# A nanobody against a DUF3630 family protein

The starting design is a nanobody that meets its target, a DUF3630 family protein from Pseudomonadota, mainly through a long CDR3.

Target sequence: MAKTYLFLKPSELPLSASDLSAESVSPIGAEEVATCLKQALPSLAWSSPTEASGETENGWVEFSQPGEGSTRSLALRCSLRSDYSSLVQSLCDRFGWVAFDQTPMMFQPHRIPTAV

Starting nanobody: QVQLVESGGGLVQPGGSLRLSCAASGSPISNYNIGWYRQAPGKQRELVAHITTDGRTIYADSVKGRFTISRDNAKNTVYLQMNSLKPEDTAVYYCNEDFYLNVGGRYFVFPLMESWGQGTQVTVSS

Backbone model:
């Protein structure tokens, strides 16, 4: 079984969970994601401009951006058997993204993850 | 890597029933949260039902009590049982891997597959 985190690019930080909307987030372009992930995780193997996977110190990861054209999200699929929260937090911190897991917990740059 | 194919649609009278199938190939469906969606002509695609890998379910208000989403991991398939069908249920039905987010009673759904299948047509007409 796999766990999924969803990353979004907010128009303002910090993002209140109550403000989440189509207006409060913006697309994360594939070129931006690739640049950011190659910087943070240079060992990932890219099977397309929008799909990458590989081993990290936290375990196996698979990143994807669903659909064509503009997208408002980046998905990370990873193993349920490992804790990826520090990786998710570090990406949020570095690139100004927010993230949600499926419970949901909300991650923001430089803030403790909170249940929302 | 997973591929999903919809089937089971057809023409049915109001009050009738249909069961739709979302068959997976290329990967075990047990790894994926799955949503059923529908799109009527001239309307936006909307979530109908969602099932998690651990079996939790969510339904659109318009179908609660009439539709049941279920998974059969041994058959690599997710089903949508549709009972008490109404003309308003007429649409093409699609399944997709998705991410469901409920924040303060507001929900957001993010389809996670790059493309949609051909879907399966459901027509409810007397």
């Amino acid at each position: 079984m796999a766990k999924t985190y969803l990353f979004l690019k907010p128009s303002e930080l910090p993002l209140s969970a109550s403000d989440l909307s189509a207006e409060s987030v913006s697309p994360i372009g594939a070129e931006e994601v690739a640049t950011c992930l190659k910087q943070a995780l240079p060992s990932l193997a890219w099977s397309s401009p929008t799909e990458a996977s590989g081993e990290t110190e936290n375990g196996w990861v698979e990143f994807s951006q669903p659909g064509e054209g503009s997208t408002r999200s980046l998905a990370l699929r990873c193993s349920l058997r490992s804790d990826y929260s520090s990786l998710v937090q570090s990406l949020c911190d570095r690139f100004g993204w927010v993230a949600f897991d499926q419970t949901p917990m909300m991650f923001q740059p430089h803030r403790i993850p909170t249940a929302v | 890597q997973v591929q999903l194919v919809e089937s089971g649609g057809g023409l049915v009278q109001p009050g009738g029933s249909l069961r739709l199938s979302c068959a997976a190939s290329g990967s075990p469906i047990s790894n994926y949260n799955i949503g059923w969606y529908r799109q009527a002509p001239g309307k936006q695609r909307e979530l109908v039902a969602h099932i998690t890998t651990d079996g939790r379910t969510i339904y659109a208000d318009s179908v609660k009590g009439r539709f049941t989403i279920s998974r059969d991991n041994a058959k690599n398939t997710v089903y949508l049982q549709m009972n008490s069908l109404k003309p308003e249920d007429t649409a093409v039905y699609y399944c997709n891997e998705d991410f469901y987010l409920n924040v303060g009673g507001r929900y957001f759904v993010f389809p996670l597959m790059e493309s949609w299948g051909q879907g399966t047509q459901v027509t409810v007409s007397s």

Residues are numbered sequentially along each chain, without an antibody numbering scheme. All structures and binding effects described here are computed, and none is measured.

In CDR3, F99 lies against target T4, Y5, L6, F100, D101 and Q102, mostly strand residues. Nanobody L101, V103, F108 and F110 add nonpolar packing, while R106 reaches the backbone around a target helix. Nanobody E97 forms a salt bridge with target R77, and E114 sits near the like-charged target E51. Outside CDR3, Y32 rests on target R77 and T53 on target M1.

Mutations are always in the nanobody, and each variant is built on, and compared with, the best design so far.

## The central stretch of CDR3

Problem: What happens when N102V/R106F/L112V puts nonpolar replacements along CDR3?

Solution: The variant is a far poorer predicted binder. N102 and L112 only graze the target beforehand, whereas R106 hydrogen-bonds to the backbone of target A17, S18 and L20, which phenylalanine's side chain cannot do. The variant cannot be placed reliably on the target, however, and no single mutation can be blamed.

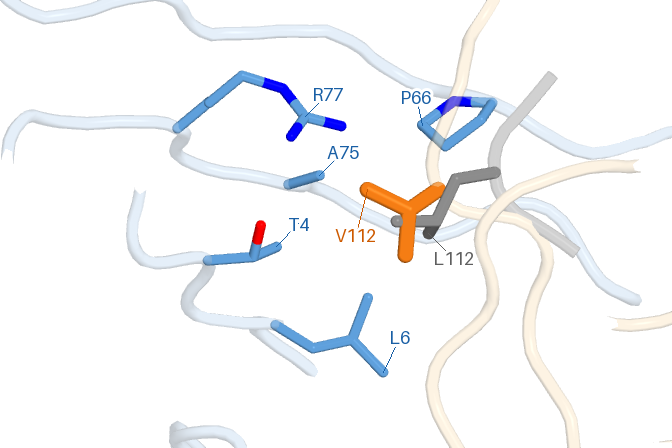
L112V near target T4, L6, P66, A75 and R77, with the old side chain gray, the new one orange and target residues blue. The close-ups each come from a single predicted structure, whose polar contacts are dashed; a bond that most other predictions lack is treated as absent in the text.

Problem: How does the polar set F99N/L101R/F108K fare?

Solution: It is predicted to be severely damaging. F99 fills its site on the strands, L101 lies against target F100 and P104, and F108 covers target L20. No trustworthy pose emerges once they are replaced, plausibly because polar and charged groups are costly to bury against these surfaces.

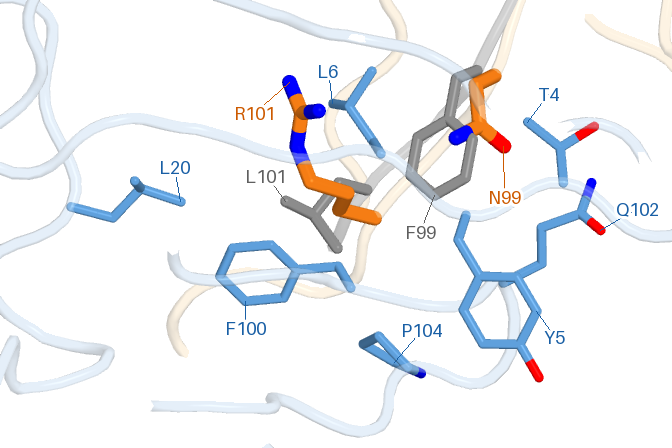
F99N/L101R, laid onto the earlier design's pose, with target T4, Y5, L6, L20, F100 and P104.

Problem: And what of F99L alone?

Solution: This mutation is predicted to impair binding greatly, and the variant's position on the target is again uncertain. Leucine is hydrophobic too, so greasiness seems insufficient. The site between target T4 to L6 and F100 to Q102 probably needs the size and flat face of the ring.

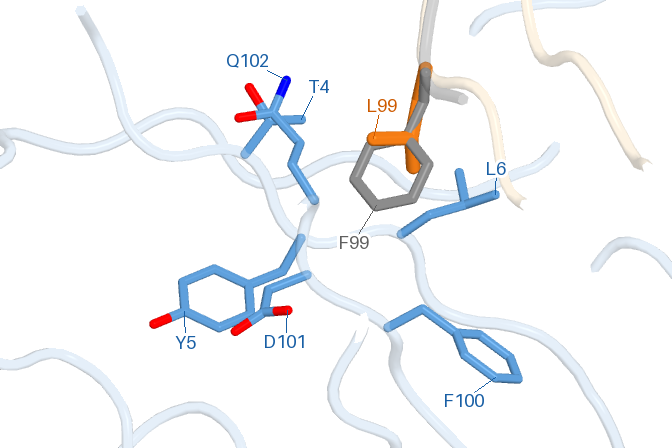
F99L among target T4, Y5, L6, F100, D101 and Q102.

## CDR3 along the helix and neighbouring strands

Problem: What does R106Q do at the position facing the target helix?

Solution: It is predicted to be neutral. Arginine's hydrogen bonds to the backbone of target A17, S18 and L20 disappear, and glutamine finds no lasting partner. Those bonds may be worth little, since water can satisfy exposed backbone too. The starting design stays in place.

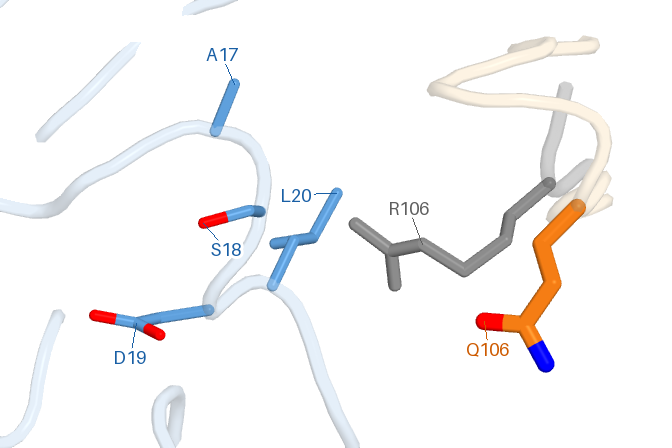
R106Q beside target A17, S18, D19 and L20.

Problem: What follows from adding a hydroxyl with F110Y?

Solution: The variant comes out ahead in the prediction and becomes the best design so far. Tyrosine keeps phenylalanine's packing on target L6 and L8, with no new hydrogen bond. Elsewhere, L112 settles against target A75, while R106 loses its bond to target A17 and its packing on target S18. A small shift of the loop may be responsible, but the contacts do not clearly explain the gain.

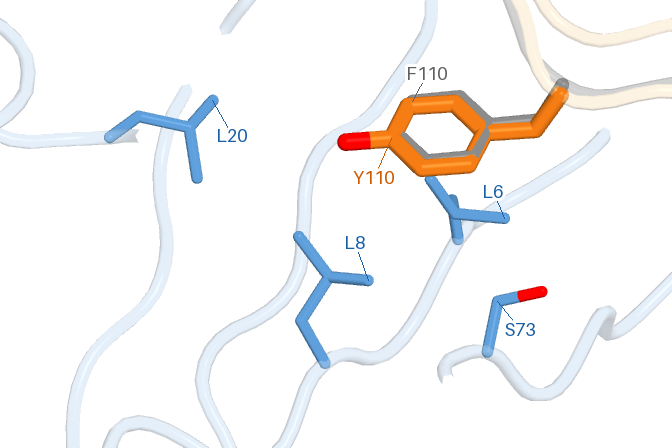
F110Y with target L6, L8, L20 and S73.

Problem: With Y110 carried forward, how does L112Y compare?

Solution: It is a poorer predicted binder. Tyrosine rests on target A75 just as leucine does, so the extra bulk buys no new contact. A compact aliphatic side chain may simply fit better against this strand.

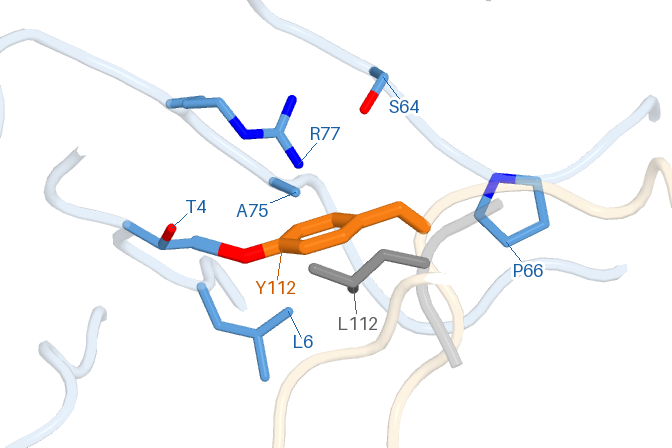
L112Y with target T4, L6, S64, P66, A75 and R77.

Problem: What about N33G/T53I/R106V, which touches all three CDRs?

Solution: The combination is predicted to be deleterious. N33 loses a faint contact with target Q102, position 53 has no stable partner before or after, and valine gives up R106's bonds to the backbone of target S18 and L20.

The wider interface shifts too. Nanobody V103 gains target L20, F108 gains target S21, and E114 forms a salt bridge with target R72. Meanwhile Y32 leaves target R77, F99 leaves target Y5, and L112 leaves target A75. Since R106Q is tolerated in the prediction, this rearrangement may matter more than the missing arginine.

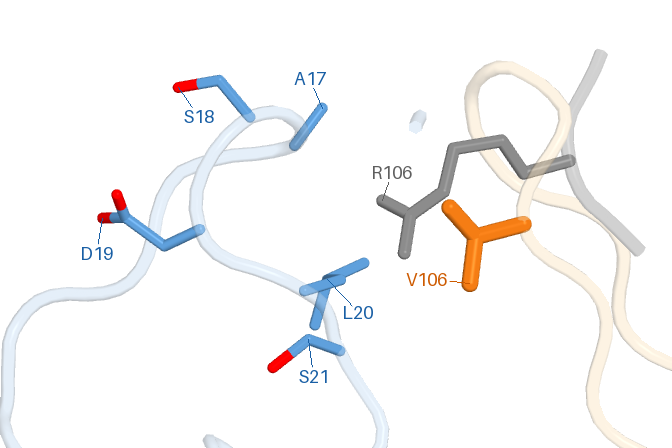
R106V beside target A17, S18, D19, L20 and S21.

## The end of CDR3 and the target's S64 to G67 segment

Problem: How does V103I/L112I/E114G perform?

Solution: It is predicted to improve binding, and all three mutations are carried forward. I103 keeps valine's contact with target A17 and also reaches target F100 and V116. I112 stays on target A75 and adds a hydrogen bond from its backbone to target S64. Glycine replaces E114's hydrogen bond to target T50 with backbone bonds to target T50 and E51, and pairs with the backbone of target Q65 and G67.

Nearby, Y110 gains target S73, P111 meets target P66, and the S115 backbone bonds to target E51, although Y32 leaves target R77. Removing a negative charge near target E51 and letting the chain lie closer could both help, but the credit belongs to the set.

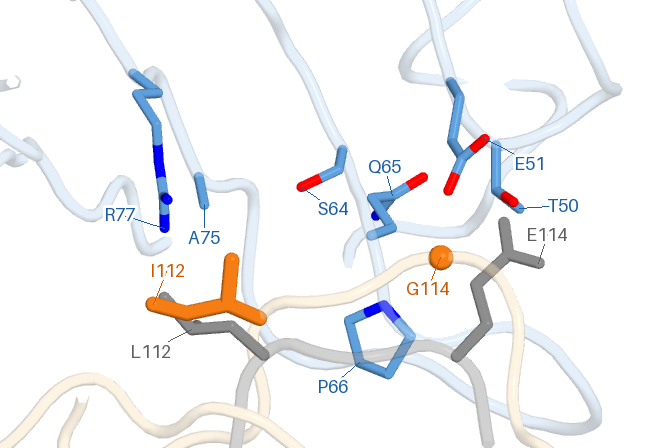
E114G/L112I with target T50, E51, S64, Q65, P66, A75 and R77.

Problem: What is the effect of F108G/M113A/G114N?

Solution: This variant falls far behind in the prediction. G108 no longer covers target L20, and A113, like methionine, only brushes target S64 to P66. N114 packs against and hydrogen-bonds to target E51, but glycine's backbone bonds are gone, as are the Y110 contact with target S73 and the S115 bond to target E51. Losses at both 108 and 114 probably contribute.

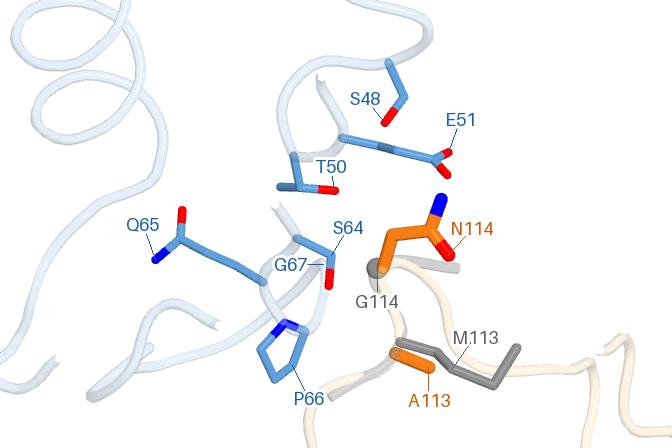
G114N/M113A with target T50, E51, S64, Q65, P66 and G67.

Problem: What does F108A do by itself?

Solution: It is predicted to impair binding. Alanine is too short to keep the ring's contact with target L20, and Y110 also slips off target S73. F108 therefore seems to cover a hydrophobic spot and perhaps steadies the neighbouring loop.

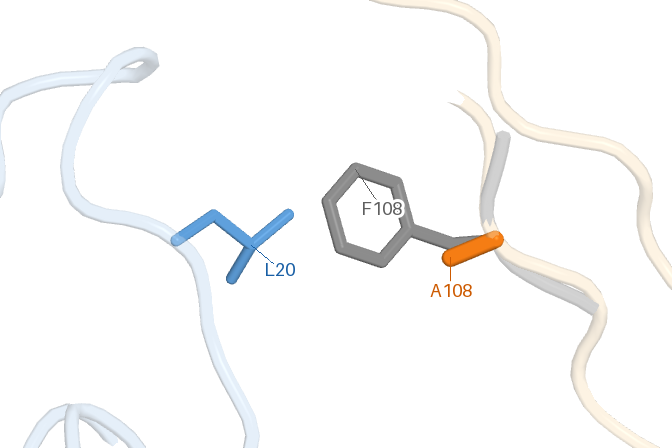
F108A beside target L20.

Problem: How does G114Q fare?

Solution: Glutamine is predicted to be damaging. It only skims target T50, E51 and S64 to G67, where glycine makes backbone hydrogen bonds, and S115 loses its bond to target E51. The longer side chain likely holds the main chain away from its partners.

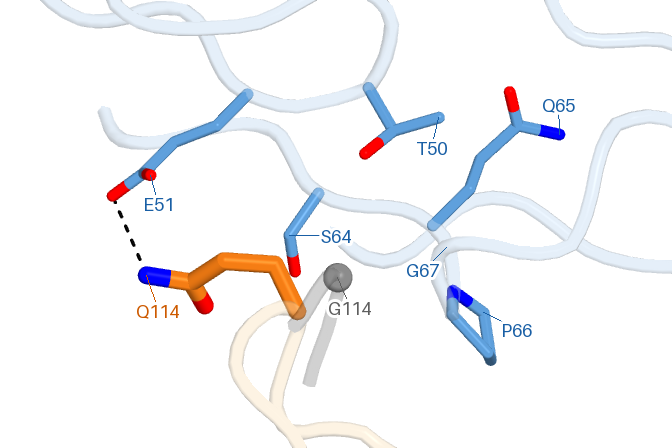
G114Q with target T50, E51, S64, Q65, P66 and G67.

Problem: And G114S, at the same position?

Solution: Serine is predicted to be tolerated, with no clear gain, so glycine stays. S114 preserves the backbone pairing with target Q65 and G67, packs on target T50 and hydrogen-bonds to target E51. That may offset the lost contacts of Y110 with target S73 and S115 with target E51. A small side chain apparently still lets the backbones meet.

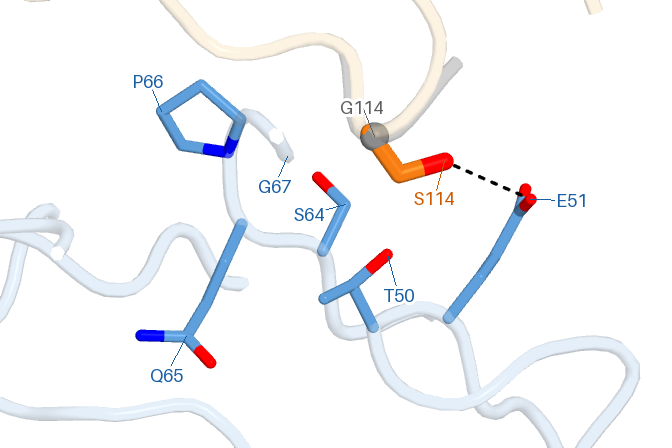
G114S with target T50, E51, S64, Q65, P66 and G67.

Problem: What comes of introducing a positive charge with S115K?

Solution: The prediction is essentially unchanged, and S115 is kept. Lysine might be expected to pair with target E51, but it hardly reaches that residue, and the backbone bonds to it from positions 114 and 115 both lapse. Nearby opposite charges do not guarantee a salt bridge.

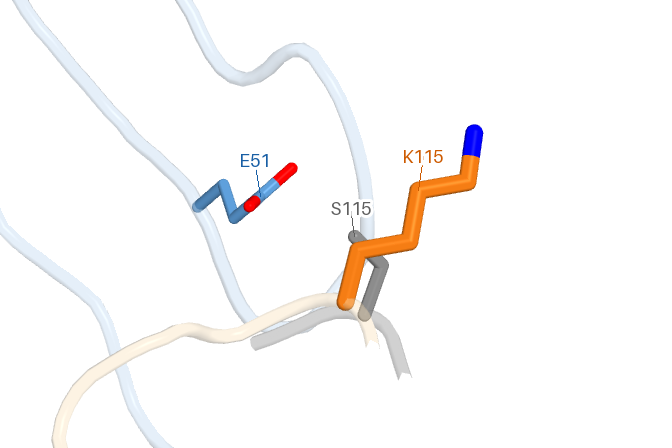
S115K beside target E51.

## CDR3 around target S64 and R77

Problem: How does E97Q/I112L/M113S compare?

Solution: It comes out behind in the prediction. Neutral Q97 cannot keep the salt bridge with target R77. L112 retains the backbone bond to target S64 but packs on target T4 instead of A75, and S113 is as loosely engaged as methionine. G114 also loses its bonds to target E51 and G67, and Y110 leaves target S73. The broken salt bridge is a plausible cause, though it is not tested alone.

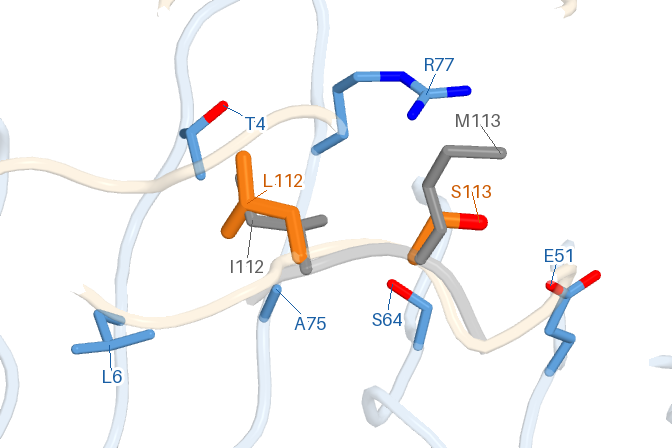
I112L/M113S with target T4, L6, E51, S64, A75 and R77.

Problem: What happens with M113W?

Solution: Tryptophan is predicted to be beneficial, making this the best design so far. Where methionine only brushes target S64 to P66, the indole packs against target S64 and R77. A broad aromatic face suits arginine's flat, charged group, which may explain the gain.

Around it, G114 loses its bond to target G67 and gains one to target S64. Framework W116 hydrogen-bonds to the backbone of target P66, and N31 in CDR1 meets target M1.

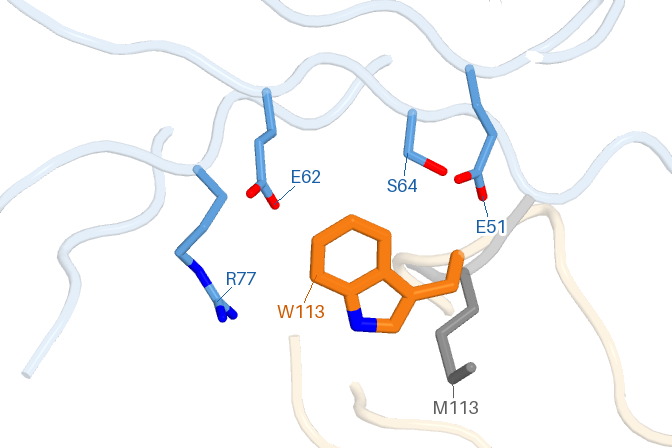
M113W with target E51, E62, S64 and R77.

Problem: What if L101F/W113S/G114F redistributes the aromatic rings?

Solution: The result is a much poorer predicted binder. F101 keeps target F100 and P104 and adds target L20. S113 gives up tryptophan's packing for a contact with target P66 and a backbone bond to target S64. F114 lies against target E62, S64 and R77, without glycine's backbone bonds.

Nanobody Y100 gains a backbone bond to target Q102, but I112 loses its bond to target S64, I103 leaves target F100, and N31 leaves target M1. Moving the ring along by one residue seems to disrupt the backbone fit, although the mutations' effects cannot be separated.

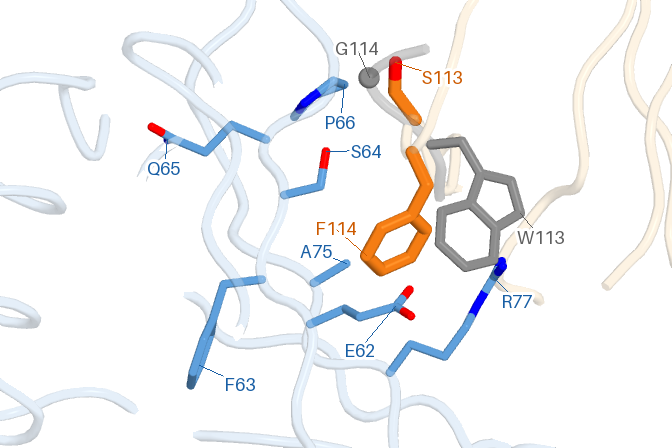
G114F/W113S, with the old binder laid onto the new pose, near target E62, S64, Q65, P66 and R77.

## Positions 110 and 114 alongside W113

Problem: What does the reversion Y110F do in this setting?

Solution: It is predicted to be neutral, and tyrosine is retained. Either ring packs on target L6, L8 and S73, and only the N31 contact with target M1 is lost. The hydroxyl's earlier predicted advantage thus seems to depend on the surrounding sequence.

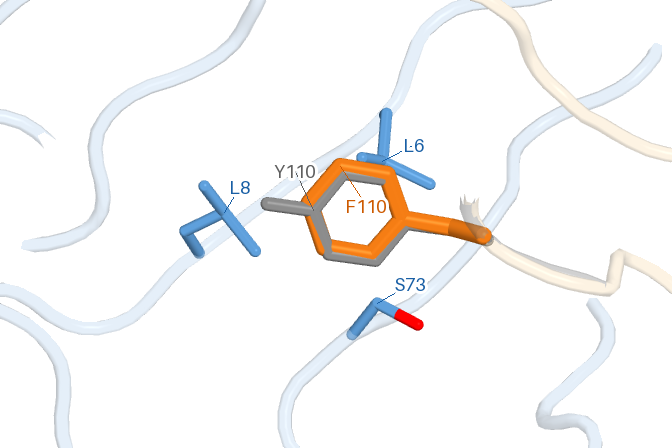
Y110F with target L6, L8 and S73.

Problem: How does G114Q behave with W113 beside it?

Solution: It is predicted to be strongly deleterious. Glutamine hydrogen-bonds to target T50 and packs on target T50, P66 and G67, but glycine's backbone bonds to target E51, S64 and Q65 vanish. W116 also releases target P66, and N31 leaves target M1. The new side-chain contacts appear to be a poor substitute for a close backbone fit.

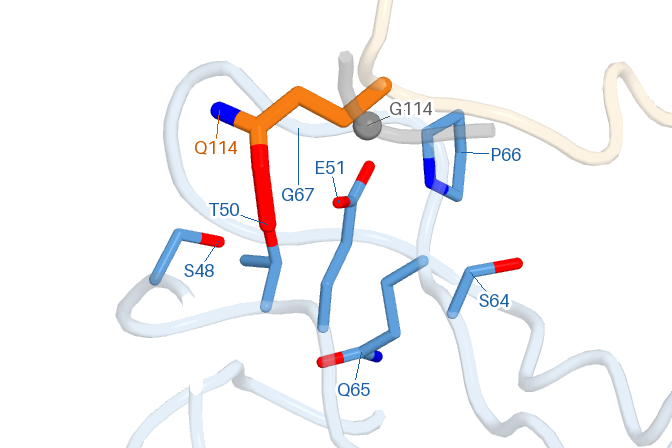
G114Q with target S48, T50, E51, S64, Q65, P66 and G67.

## The complete interface

The best design overall carries V103I/F110Y/L112I/M113W/E114G. It is a far better predicted binder than the start, and its interface is modelled with confidence.

Final nanobody: QVQLVESGGGLVQPGGSLRLSCAASGSPISNYNIGWYRQAPGKQRELVAHITTDGRTIYADSVKGRFTISRDNAKNTVYLQMNSLKPEDTAVYYCNEDFYLNIGGRYFVYPIWGSWGQGTQVTVSS

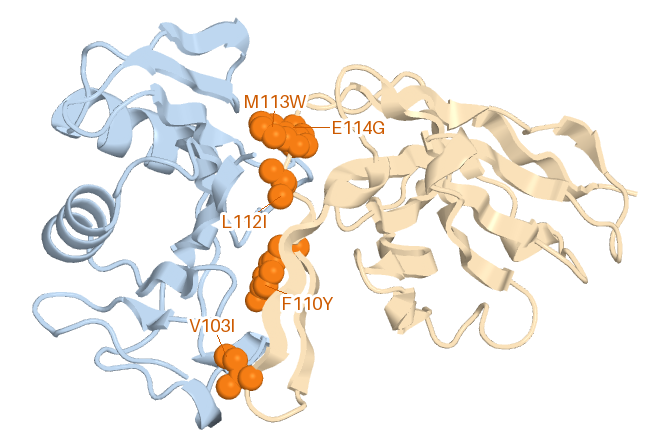
The whole final complex, with the target pale blue, the nanobody pale orange and side chains that differ from the start as orange spheres.

The predictions favor a CDR3 that lays aromatic rings on the target: F99 between target T4 to L6 and F100 to Q102, F108 on target L20, tyrosine or phenylalanine at 110 on target L6 and L8, and W113 against target S64 and R77. Aliphatic L101, I103 and I112 fill in around them, and E97 supplies a salt bridge to target R77, though these residues' individual contributions are less certain.

At nanobody position 114, they favor glycine, or serine where tested, so that the backbone can bond along the target segment around Q65. Positions 106 and 115 each accept another polar residue with little predicted effect. The changes to avoid are shrinking the rings at 99 or 108, making the hydrophobic contacts polar, putting tyrosine at 112, and crowding 114 with a larger side chain.